# Side chains at the interface of a minibinder and adenosine 5'-phosphosulfate reductase

The target is adenosine 5'-phosphosulfate reductase from Halieaceae, an enzyme of sulfate assimilation.

Target sequence: MSSIRQLSQVELTRLHSIASRLGDAWGALSTQEALERALCGDAFVKNPALVSSFGADSAVLLHMVSMIKPDAQVIFLDTGFHFPETLVHRNQLVEKLGLKNVRSASVDPIAEKRLDARRRLHLSNPDSCCQLRKVSVLDRHLRMNDAWISGQRRSQSMTRSSIAMVEVDEARGKLKLNPLANWSHSDIAAYKAEHALPEHPLVAKGFPSIGCQPCTSAIKDGEDQRAGRWRSQQKLECGLHNRPNIIASSEYVA

The site centres on a stretch that runs from the target's strand residue D78, through the loop T79 to F83, into a helix bearing P84, E85, L87 and V88. R119, H122, Q213 and P214 also contribute. The binder has 64 residues and meets this surface mainly with its first and third helices.

Starting binder: SIEEDYAELMRLHFEGDLEGARRLLRRLQRSKDDSPEARMLRMAAKASVAEVEMHDARRRGLIQ

All structures and binding effects here are computed estimates that experiments would have to confirm.

## Round 1: H13L

The binder's H13, in helix 1, hydrogen-bonds to the backbone of target H82 and rests against P84. With leucine in its place, predicted binding falls steeply, and the starting design remains the running best.

The variant cannot be placed reliably on the target, so its contacts are unknown. A leucine side chain cannot hydrogen-bond, which suggests that the lost link to the backbone matters.

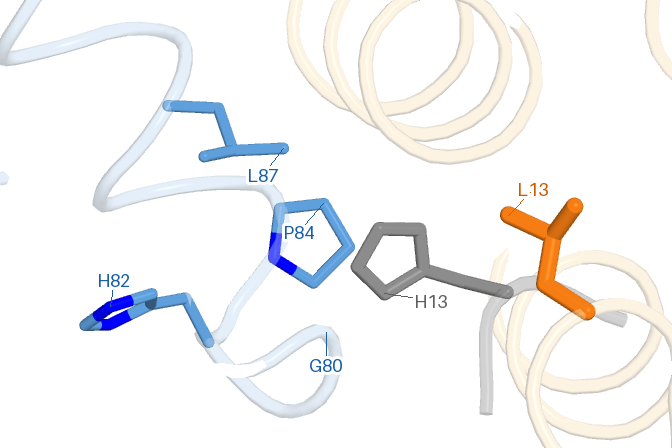
H13L laid onto the earlier design's pose, with the old side chain gray, the new one orange and target G80, H82, P84 and L87 blue. In every panel, a dashed line is a polar contact in that particular model; the text goes by what most predictions agree on, which may be fewer bonds.

## Round 2: G16Q

G16 sits in the binder's loop after helix 1 and makes no lasting contact with the target. Replacing it with glutamine is predicted to make the binder more potent, and G16Q joins the running best.

Q16 lies against target R119. The gain probably comes from having a side chain that reaches a surface glycine leaves uncovered.

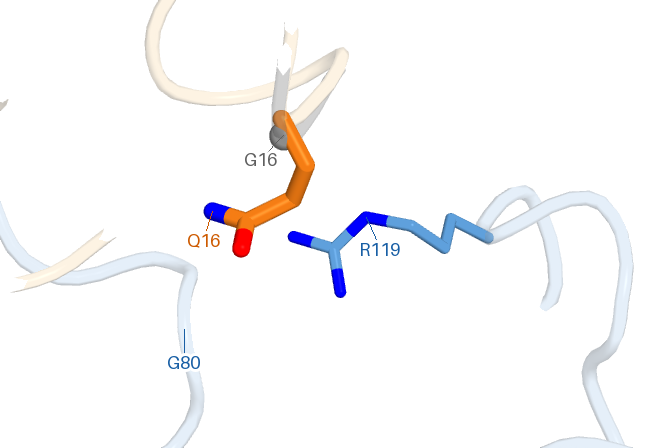
G16Q with target G80 and R119.

## Round 3: A44I

In the binder's helix 3, A44 touches target P84. The isoleucine variant shows a computed gain in binding over the running best and is carried forward.

I44 contacts both P84 and E85, so the larger, branched side chain plausibly fills the space beside the target helix better. Other contacts shift too: binder R58 settles against target S106, while binder M10 leaves Q213 and binder M40 leaves V88 and P201.

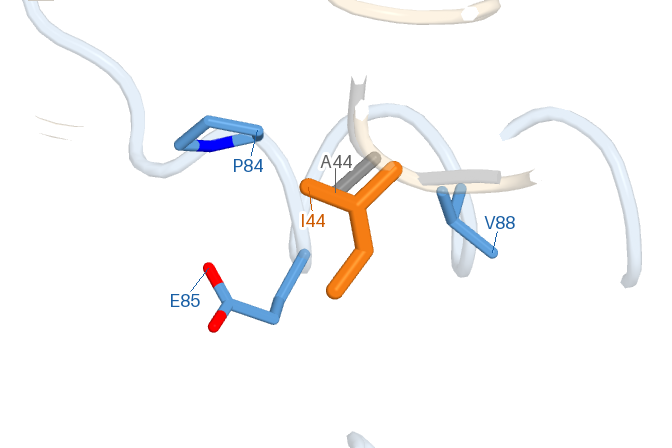
A44I with target P84, E85 and V88.

## Round 4: E51H

The binder's E51, in helix 3, leans on target L87 and holds its negative charge close to that of D78. The predicted effect of a histidine here is neutral, so E51 stays.

H51 hydrogen-bonds to D78 and touches G80 as well as L87. Trading a repulsion for a hydrogen bond looks favorable, and the contacts do not explain why no gain follows.

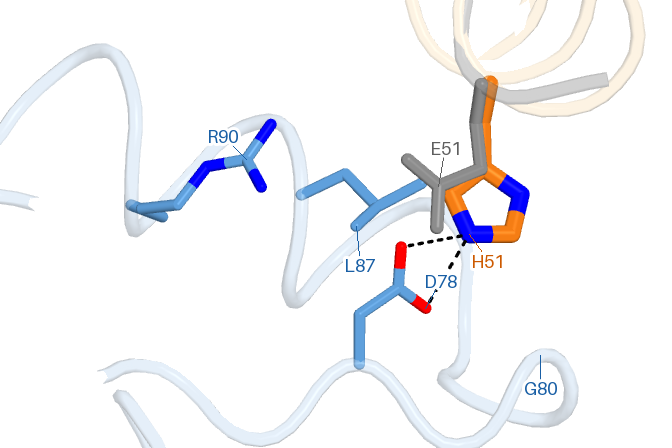
E51H with target D78, G80, L87 and R90.

## Round 5: M43L

M43, on the same binder helix, lies against target V88. If leucine is introduced, binding is expected to stay about the same, and the running best is unchanged.

L43 also meets V88. One medium-sized nonpolar side chain apparently serves as well as the other.

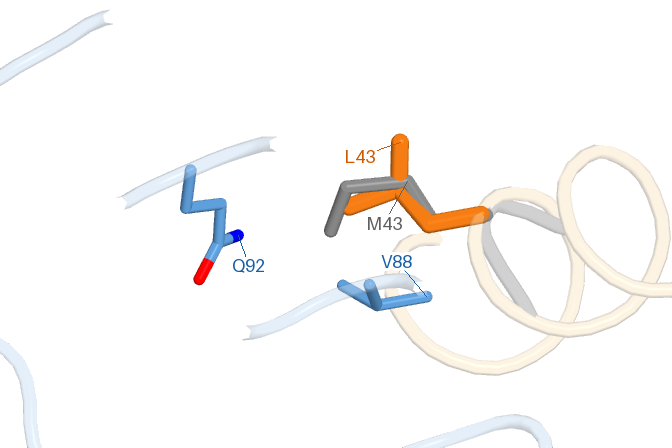
M43L with target V88 and Q92.

## Round 6: L9F

The binder's L9, in helix 1, contacts target P84. With phenylalanine there, predicted binding moves downward, so leucine is kept.

F9 has no persistent contact with the target, and a hydrogen bond gained between binder R58 and target S106 does not make up the difference. The rigid ring may be too bulky to sit where leucine does.

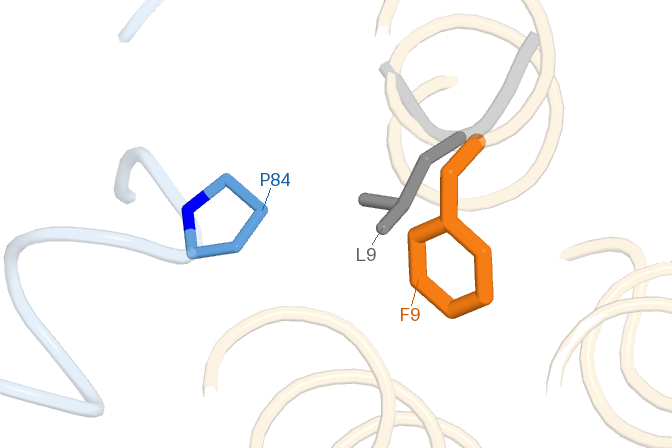
L9F with target P84.

## Round 7: E51Y

Binder E51, still touching target L87 and close to the like charge of D78, now becomes tyrosine. The replacement is predicted to make the binder more potent, and this variant becomes the running best.

Y51 hydrogen-bonds to D78 and to the backbone of G80, F81 and H82, while nestling against D78, G80 and L87. Histidine also removes the charge and bonds to D78, without benefit, so the likelier source of the gain is tyrosine's reach to the loop backbone.

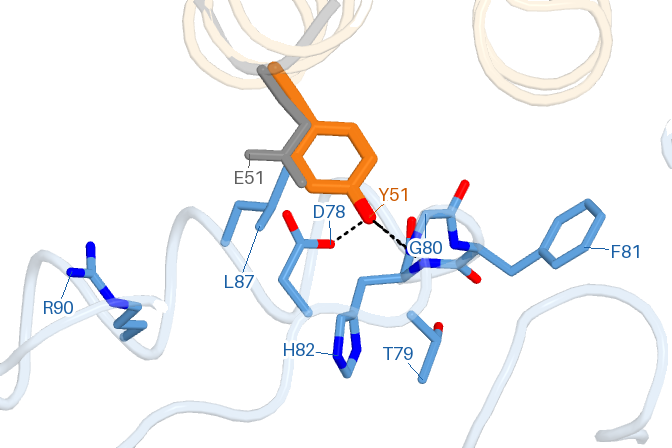
E51Y with target D78, T79, G80, F81, H82, L87 and R90.

## Round 8: F14D

The ring of binder F14, in helix 1, sits among target F81, H122, Q213 and P214, and its backbone hydrogen-bonds to R119. For the aspartate variant, computed binding is on a par with the running best, which retains F14.

D14 only grazes R119 and Q213, while binder H55 picks up a contact with target G80. The contacts give no clear account of why losing so much packing costs so little.

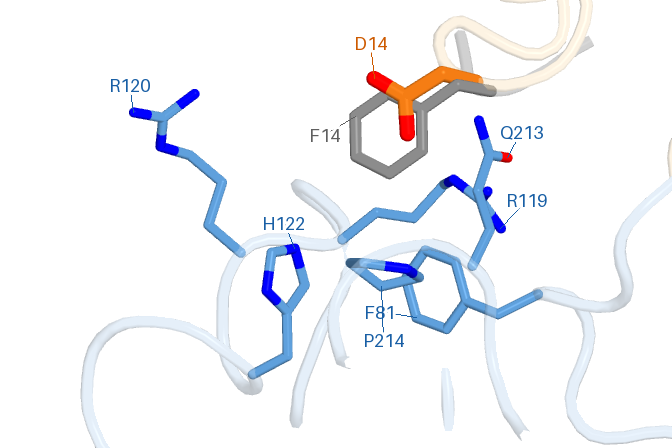
F14D with target F81, R119, R120, H122, Q213 and P214.

## Round 9: E15Q

E15, at the end of the binder's helix 1, just brushes target R120. The modelled effect of glutamine on binding is neutral, and the replacement is not kept.

Q15 makes no consistent contact with the target. The glutamate's charge is probably too peripheral to contribute much.

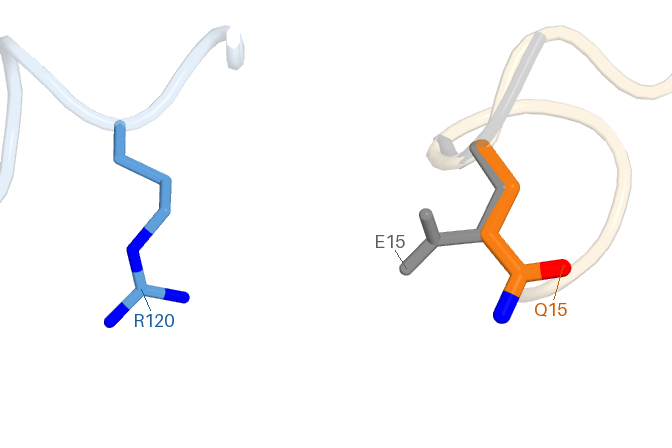
E15Q with target R120.

## Round 10: M43R

Here the binder's M43, which contacts target V88, is replaced by a positively charged arginine. Binding is expected to remain much as it is, so methionine stays.

R43 still lies against V88, presumably using the nonpolar stem of its side chain as methionine would.

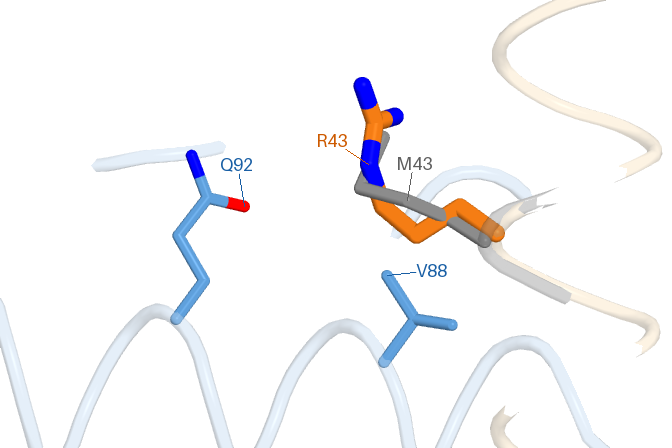
M43R with target V88 and Q92.

## Round 11: M43A

Alanine removes most of the side chain that binder M43 lays against target V88. Predicted binding shows no real movement, and the running best stands.

A43 scarcely reaches V88, but the neighboring binder residue I44 now contacts it. That may compensate, or position 43 may simply contribute little, which would fit leucine and arginine too.

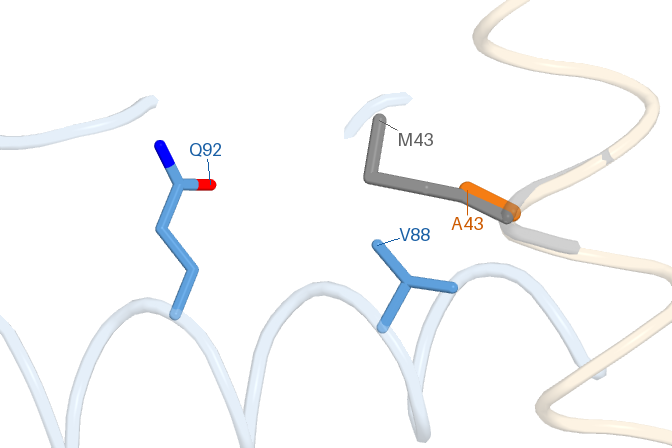
M43A with target V88 and Q92.

## Round 12: I44L

Binder I44 rests on target P84 and E85, and leucine offers the same volume with different branching. The replacement is predicted to leave the binder about equally potent, so I44 is retained.

L44 keeps both contacts and adds V88. Taken with the alanine comparison, this suggests that nonpolar bulk matters more here than exact shape.

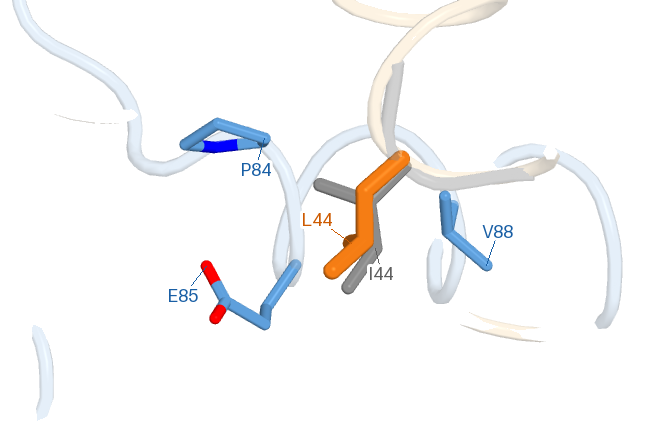
I44L with target P84, E85 and V88.

## Round 13: M10L

In the running best, M10 of the binder's helix 1 touches target P84. The leucine variant comes out level in computed binding and is not carried forward.

L10 preserves the contact with P84, which is probably why the exchange makes little difference.

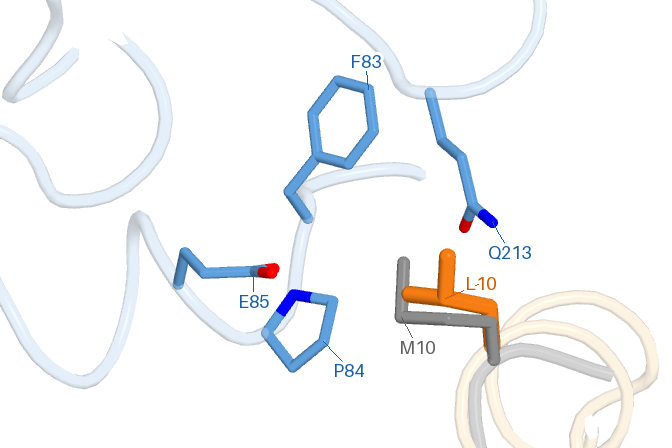
M10L with target F83, P84, E85 and Q213.

## Round 14: F14M

Methionine replaces binder F14, whose ring contacts target F81, H122, Q213 and P214 and whose backbone bonds to R119. Judged against the running best, the predicted effect on binding is neutral, and F14 stays.

M14 reproduces all those interactions, while binder I44 shifts from target P84 to V88. Since aspartate is tolerated as well, the likely reading is that this position is undemanding.

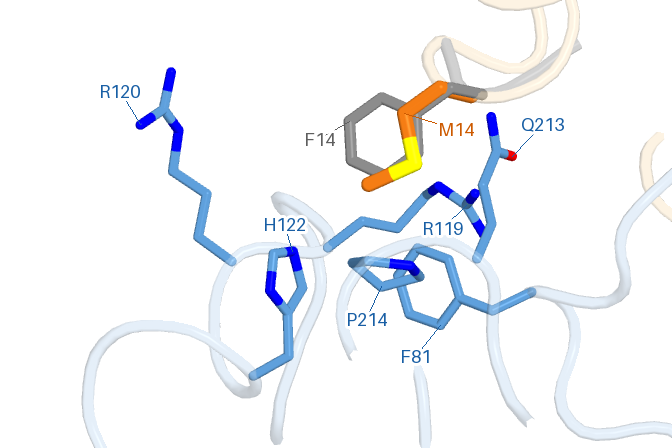
F14M with target F81, R119, R120, H122, Q213 and P214.

## Round 15: M10H

Binder M10, resting on target P84, is replaced by histidine. With this polar ring introduced, binding is expected to stay about the same, and the running best keeps methionine.

H10 touches F83 and P84 and hydrogen-bonds to E85 and Q213. The new bonds may only repay the cost of stripping water from the polar groups, leaving histidine level with methionine and leucine.

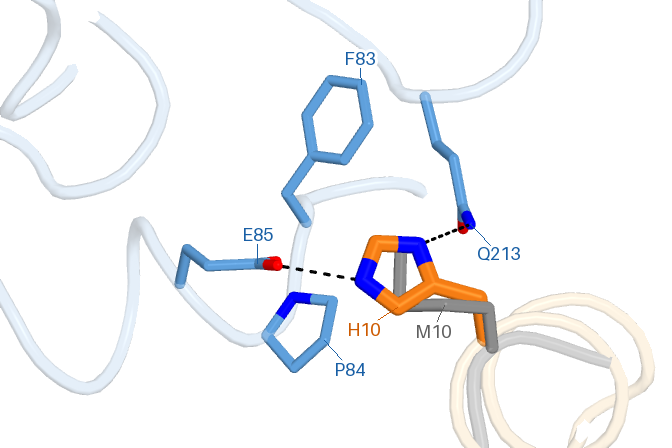
M10H with target F83, P84, E85 and Q213.

## The best design and what the target wants

The best design of the series carries G16Q, A44I and E51Y, and it is predicted to bind far better than the starting one.

Final sequence: SIEEDYAELMRLHFEQDLEGARRLLRRLQRSKDDSPEARMLRMIAKASVAYVEMHDARRRGLIQ

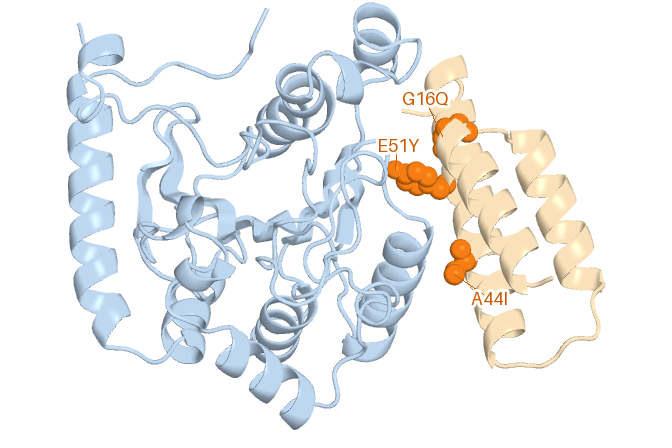
The final complex, with the target pale blue, the binder pale orange and the side chains that differ from the start as orange spheres.

The predictions favor a binder that hydrogen-bonds to the target's loop backbone from G80 to H82. Histidine at binder position 13 and tyrosine at 51 supply those bonds, and the tyrosine also engages target D78. Around them, the predictions favor a bulky aliphatic residue at 44, either isoleucine or leucine, against target P84 and E85, and glutamine over glycine at 16, reaching target R119. The binder's Y6, H55, R58 and R59 add polar contacts with the target's E85, D78, the S106 and V107 backbone, and E112 respectively, but no replacement tests their importance.

Binder positions 10, 14, 15 and 43 accept every replacement tried with little change in predicted binding, even when contacts appear or vanish. The choices to avoid, on these predictions, are phenylalanine in place of leucine at 9 and, above all, leucine at 13, which gives up the hydrogen bond to the target's backbone.